Engineer: The target is an HPt (histidine-containing phosphotransfer) domain-containing protein from Propionibacterium's unrelated namesake Propionivibrio.

Target sequence: MNEVKQDAAVRQQESAGTTSTSSALASLRRIRIDEALARFGGDQERYIHWLIEFTEHGPNAAAQIRQAITNGTIDAATKLAHALKGRTGMLGMGELHAICQTLELALRSGDPPLMWLEELETAVDEMRAQITTALGPGR

Starting binder: SFKAKMSEADRRALSALKNILKRIPDDKEDNDDYYSPIIKQLEKYYERYKKGNEKAEKALEDAKKSKDLDAVKKAIEEIAA

Here is the predicted structure of the unmutated complex.
Amino acid sequence: MNEVKQDAAVRQQESAGTTSTSSALASLRRIRIDEALARFGGDQERYIHWLIEFTEHGPNAAAQIRQAITNGTIDAATKLAHALKGRTGMLGMGELHAICQTLELALRSGDPPLMWLEELETAVDEMRAQITTALGPGR
Amino acid sequence: SFKAKMSEADRRALSALKNILKRIPDDKEDNDDYYSPIIKQLEKYYERYKKGNEKAEKALEDAKKSKDLDAVKKAIEEIAA
């Protein structure tokens, strides 16, 4: 009977839907996923793990950078910005990587860092929010 | 376009953009992502001080399209003028 074919077609579409983890990952904006995933050897689960870890470590790093700048500990702020630059670069977060680079250059040059710190904080929070929405438990 | 309209804080911010460009390592000049945060700052100063200015508008649009050092330099110059 043709009813079984329609059920199988629905099951096939639902099975194709098992790529929804890949679809959730692909929904992320401002991340060069293909470049980053290649650095992880195509290990999607491991890459997702580190993206989720960024939702905590990214904001914490930005707060530490602000604290160091506020305290006048410019060498500490520079090291923290450099470390965050490396992490965002590894994860394919090109705009965040560029902000960290620019902030690091300003700190090393004695240029005012505040405009870049503010841009960093905004971009880190937006990245945290989109990762949480796409890959988190929903709350 | 009178510089007298531009605040002292904004003039310092535009100078900081120029300083950052002077310090770009040679191996970063072709990195499109590097210019995106600078262009975002330039959009802010264009809207504040140069909206409607054809030279500044074209320079900013060229920088947004090409995302290279020369185009960004020119956009800073036109917006700061």
């Amino acid at each position: 009977m043709n009813e079984v074919k329609q059920d199988a077609a629905v099951r096939q579409q639902e099975s194709a839907g098992t790529t929804s983890t890949s679809s959730a990952l692909a929904s992320l904006r401002r991340i060069r996923i293909d470049e980053a995933l290649a650095r992880f050897g195509g290990d999607q689960e491991r890459y997702i793990h580190w993206l989720i870890e960024f939702t905590e470590h990214g904001p914490n790093a930005a707060a530490q950078i602000r604290q160091a700048i506020t305290n006048g500990t410019i060498d500490a702020a520079t090291k923290l910005a450099h470390a965050l630059k490396g992490r965002t670069g590894m994860l394919g977060m090109g705009e965040l990587h560029a902000i960290c680079q620019t902030l690091e250059l300003a700190l090393r040059s004695g240029d005012p860092p505040l405009m870049w710190l503010e841009e960093l904080e905004t971009a880190v929070d937006e990245m945290r929010a989109q990762i949480t929405t796409a890959l988190g438990p929903g709350r | 376009s009178f510089k007298a309209k531009m605040s002292e804080a904004d003039r310092r911010a535009l100078s900081a953009l120029k300083n950052i460009l002077k310090r770009i390592p040679d191996d970063k000049e072709d990195n499109d992502d590097y210019y995106s945060p600078i262009i975002k700052q330039l959009e802010k100063y264009y809207e504040r001080y140069k909206k409607g200015n054809e030279k500044a508008e074209k320079a900013l649009e060229d920088a947004k399209k090409s995302k290279d050092l020369d185009a960004v330099k020119k956009a800073i110059e036109e917006i700061a003028a």

Analyst: All structures here are modeled, and the binding effects estimated from them have not been tested experimentally.

Engineer: What does D33N do in the first round?

Analyst: Computed binding goes down. D33, on the binder's second helix, forms a salt bridge with target R32 and rests against target G94. The variant has no reliable docking, possibly because asparagine keeps the shape but loses the charge.

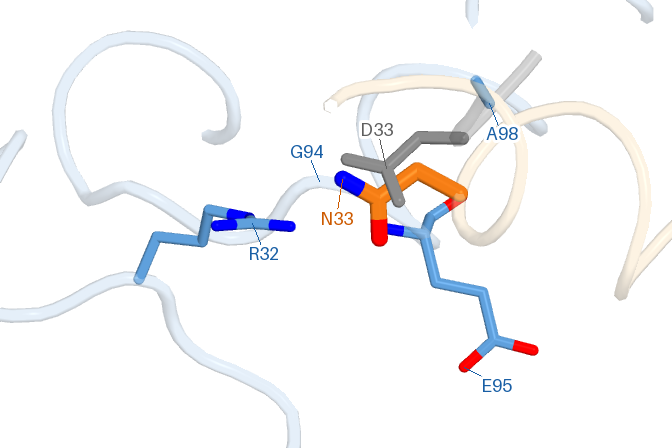
D33N near target R32, G94 and E95, with the old side chain gray, the new one orange and target residues blue. Each close-up shows one of several predicted models, with close polar atoms joined by dashes; a bond that most other predictions lack is treated as absent in the text.

Engineer: And R23I, on the binder's first helix?

Analyst: It underperforms badly in silico. Arginine hydrogen-bonds to target S109 and pairs with target D111. Isoleucine can do neither, and the binder finds no dependable placement.

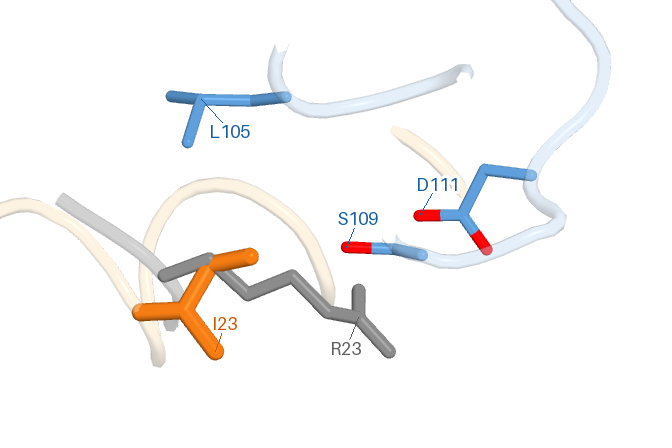
R23I overlaid on the earlier pose, beside target L105, S109 and D111.

Engineer: What about I20K?

Analyst: Computed binding drops sharply, leaving the docking uncertain. I20 nestles against target T102, A106 and W116, a largely nonpolar patch where burying a charge is probably costly.

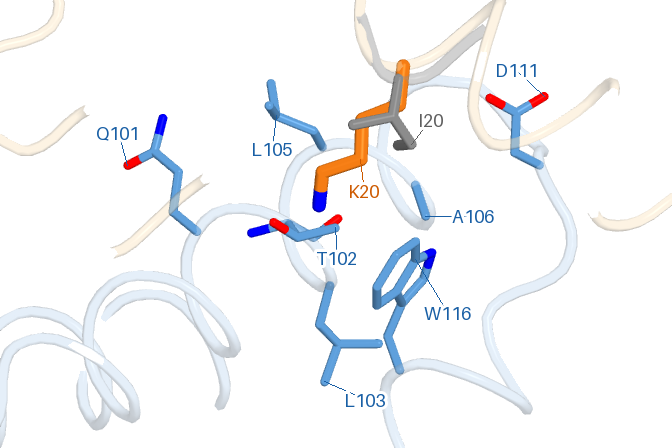
I20K overlaid on the earlier pose, near target T102, A106 and W116.

Engineer: Suppose we pair I20E+R23Q?

Analyst: That falls far behind in silico, with no credible complex. Glutamate brings charge to the same patch, and glutamine cannot form a salt bridge with target D111. Either change could be responsible.

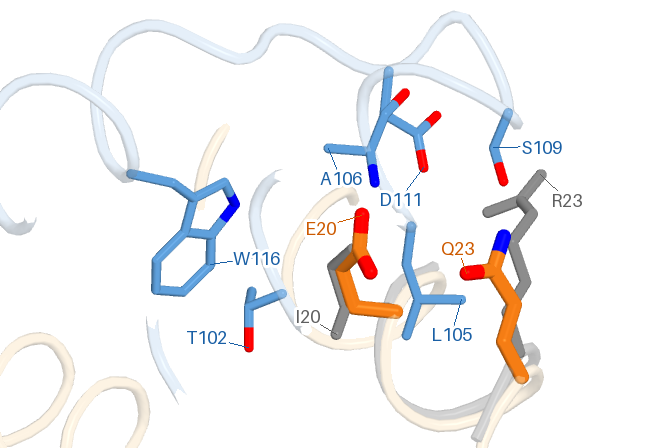
I20E+R23Q overlaid on the earlier pose, near target T102, A106, D111 and W116.

Engineer: How does I38F fare?

Analyst: It outperforms the starting design in silico and becomes the current lead. On the second helix, isoleucine only grazes target W116, whereas phenylalanine settles against it, plausibly because the larger ring fills a gap. Binder Y34 also gains contact and a hydrogen bond with target H97.

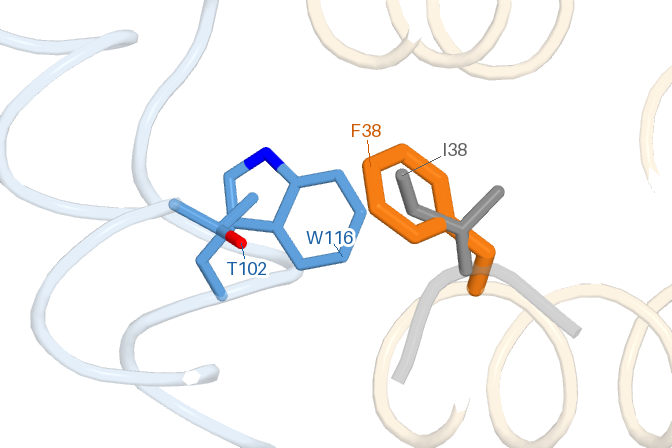
I38F beside target T102 and W116.

Engineer: On that background, what about D27S+Q41I?

Analyst: Computed binding goes down. Binder Q41 lies against target M115 and W116, hydrogen-bonding to the M115 backbone and to target E119. Isoleucine touches W116 and E119 without those bonds. Loop position 27 goes from no consistent contact to brushing target R32. The binder also sits differently, so the cause is hard to assign.

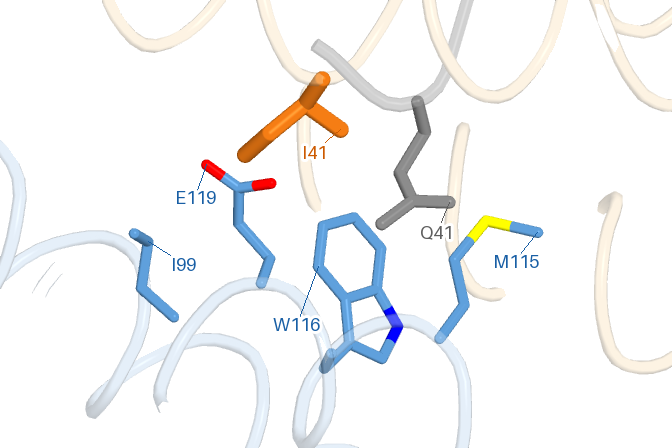
Q41I among target I99, M115, W116 and E119.

Engineer: What happens with S36H?

Analyst: It underperforms the current lead in silico. Histidine keeps serine's contact with target E95 and adds a hydrogen bond to it, while binder Y34 gains one to target Q101. However, Y34 loses its packing with target H97, and binder P37 loses target A98 and W116. Those losses may outweigh the new bonds.

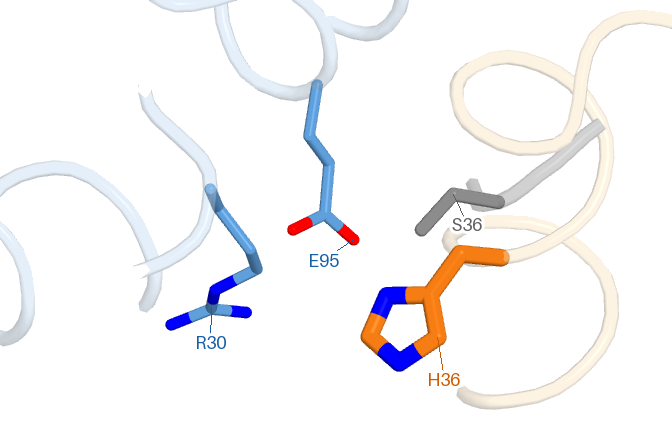
S36H near target R30 and E95.

Engineer: And S36K+Q41W?

Analyst: Computed binding falls steeply, and no trustworthy arrangement emerges. Lysine might seem suited to target E95, but bulky tryptophan replaces the glutamine that bonds to target M115 and E119. This round cannot separate their effects.

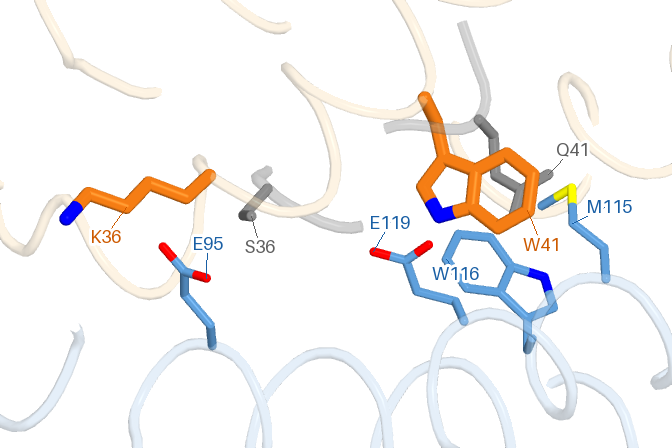
S36K+Q41W near target E95, M115, W116 and E119.

Engineer: What if we reverse a charge with D33R?

Analyst: The variant underperforms by a wide margin in silico and lacks a reliable docking. The aspartate sits near the like-charged target E95, yet pairs with target R32, which arginine would repel. Together with D33N, this suggests the salt bridge matters more.

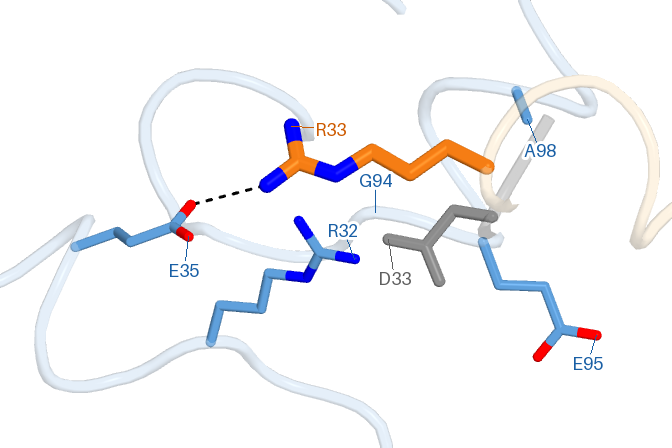
D33R near target R32, E35, G94 and E95.

Engineer: How about A16G, on the first helix?

Analyst: Computed binding goes up, so the current lead now carries I38F+A16G. Alanine skims target P112 and M115, and glycine skims target D111 and P112. Such faint contacts don't explain the gain.

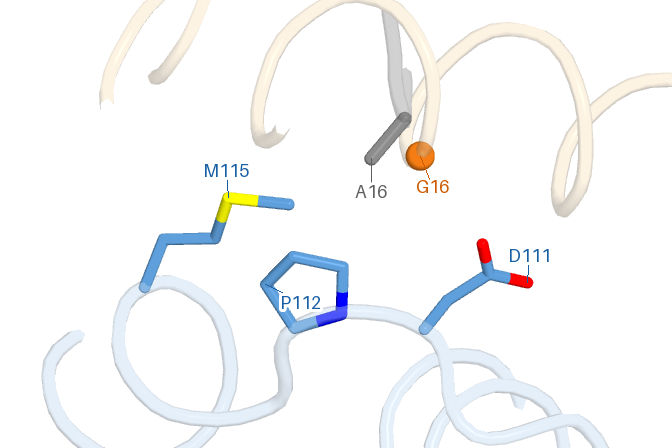
A16G near target D111, P112 and M115.

Engineer: What does Y34F do?

Analyst: It underperforms in silico. In the current lead, this tyrosine lies against target A98 and Q101. Phenylalanine retains only Q101, although binder I20 gains contact with target W116. Removing the hydroxyl may shift how the ring sits.

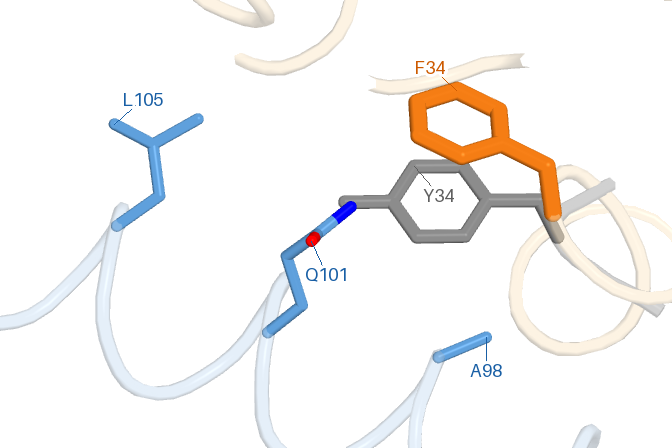
Y34F beside target A98, Q101 and L105.

Engineer: And R12I+A13E?

Analyst: Here computed binding goes down. Binder position 12 loses a glancing contact with target P112, while position 13 stays against target M115. A charge beside methionine may be unwelcome, but neither change is tested alone.

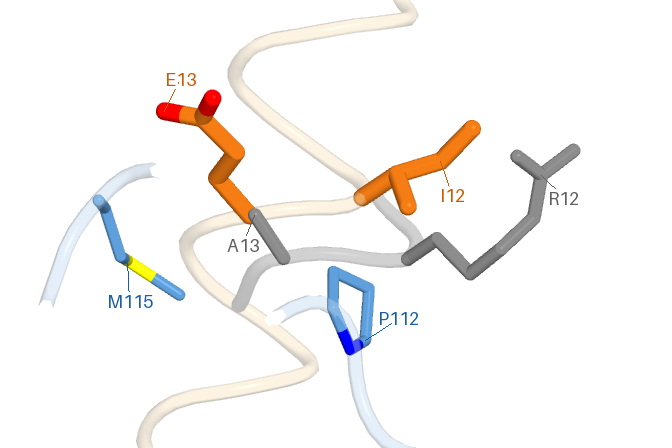
R12I+A13E near target P112 and M115.

Engineer: What comes of Q41M?

Analyst: Computed binding goes down sharply. Methionine still lies against target M115 and W116 but gives up the hydrogen bonds to the M115 backbone and target E119. Binder I20 also loses target A106 and D111. Glutamine's amide appears to anchor the helix in a way packing cannot replace.

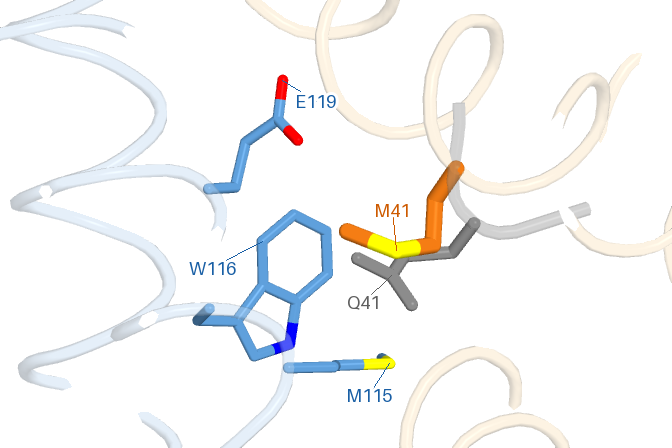
Q41M beside target M115, W116 and E119.

Engineer: Could R23W work?

Analyst: It underperforms severely in silico, with no convincing placement. Arginine runs along target L105 and S109 and forms a salt bridge with target D111. Tryptophan offers surface but, like isoleucine and glutamine, lacks the flexible reach and positive charge this site seems to favor.

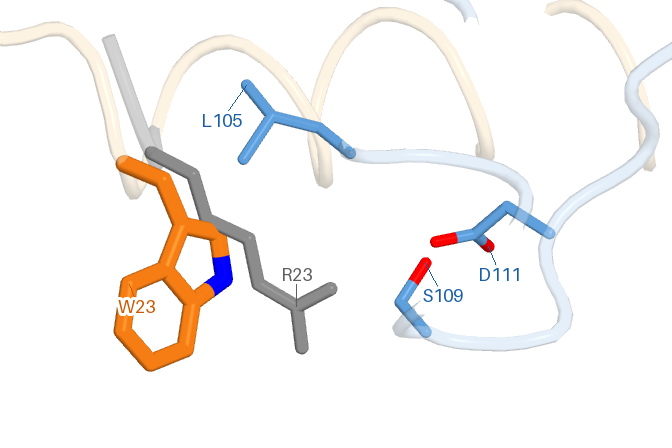
R23W overlaid on the earlier pose, beside target L105, S109 and D111.

Engineer: What about Y34A+S36Y?

Analyst: Computed binding rises substantially, and both changes join the current lead. Serine 36 only grazes target E95 and E119, whereas tyrosine hydrogen-bonds to target R30 and lies against target E95 and I99. Position 34 gives up its packing with target A98 and Q101, merely brushing A98.

Binder I24 now meets target Q101, and binder P37 meets target T102. Binder A13 and L17 lose target M115, and binder N31 loses a hydrogen bond to target R32. Trading bulk between the two positions may reseat the helix, but neither change can take the credit alone.

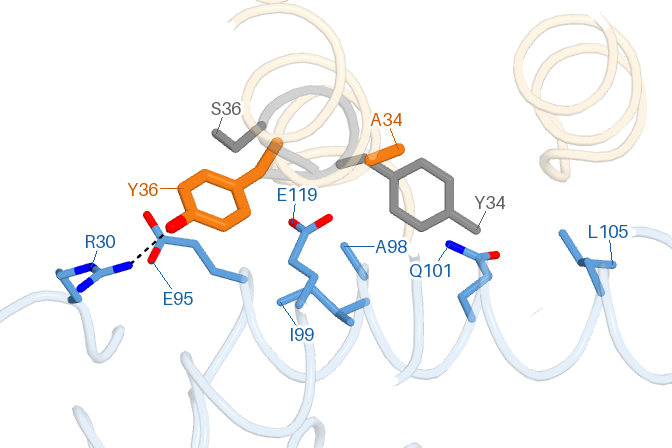
Y34A+S36Y near target R30, E95, A98, I99 and Q101.

Engineer: From there, how does D32W+A34V do?

Analyst: It heavily underperforms the current lead in silico. Replacing binder D32 removes a like-charge encounter with target E35, but tryptophan only skims target R32. Valine brushes target Q101 as well as A98. These contacts don't account for the drop, though valine's weak preference for helices could contribute.

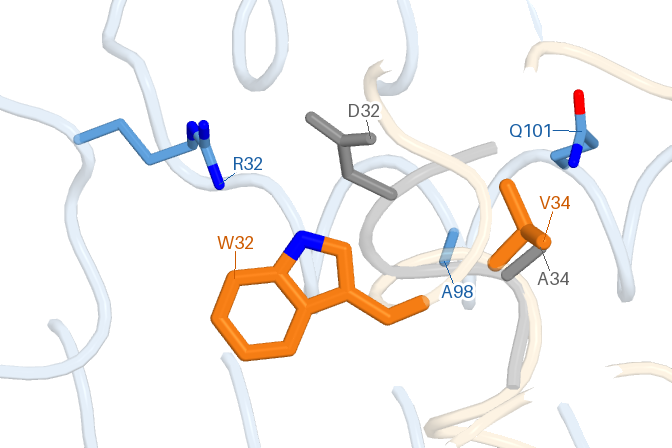
D32W+A34V near target R32, A98 and Q101.

Engineer: And D30N?

Analyst: Computed binding is essentially unchanged, so the current lead stays. Binder D30 only grazes target H97 and Q101, and asparagine makes no lasting contact, suggesting this charge contributes little.

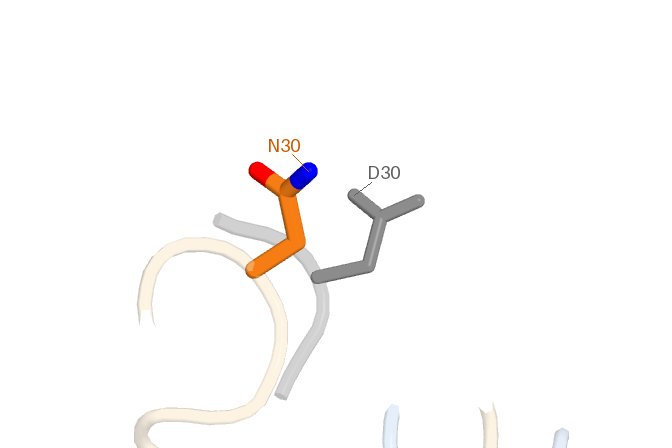
D30N, with no target residue close enough to be drawn.

Engineer: Which design comes out best overall?

Analyst: The one carrying A16G+Y34A+S36Y+I38F. It far outperforms the start in silico, and its interface is modeled with confidence.

Final binder: SFKAKMSEADRRALSGLKNILKRIPDDKEDNDDAYYPFIKQLEKYYERYKKGNEKAEKALEDAKKSKDLDAVKKAIEEIAA

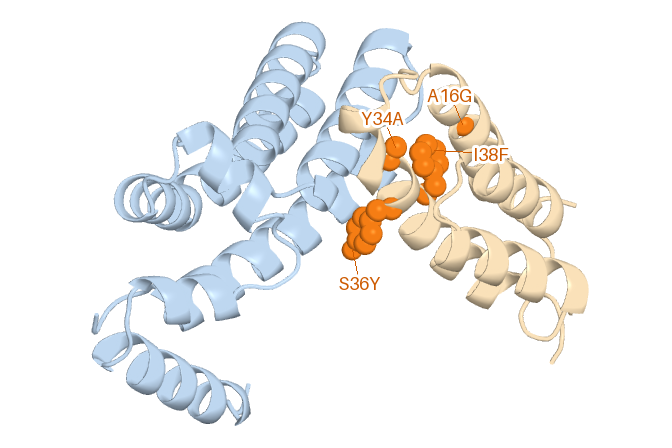
The whole final complex, with the target pale blue, the binder pale orange and side chains that differ from the start as orange spheres.

Engineer: So what does this target want from a binder?

Analyst: The predictions favor a nonpolar center. Binder L17, P37 and F38 gather around target W116, with P37 also covering target A98, I99 and T102. Binder I20 lies against target T102, L105 and A106.

Around that center, they favor specific polar side chains. Binder D33 pairs with target R32, and binder Q41 hydrogen-bonds to target E119 and the M115 backbone. Arginine is preferred at binder position 23, beside target L105 and S109, although its salt bridge to target D111 is absent from the final model. Tyrosine at 36, reaching target R30, E95 and I99, is favored together with alanine at 34. Glycine is preferred to alanine at 16, for unclear reasons.

The predictions argue against putting a charge at binder position 20, neutralizing or reversing the charge at 33, and replacing R23 or Q41 with hydrophobic side chains. They also discourage gaining a hydrogen bond at the edge at the expense of packing in the center.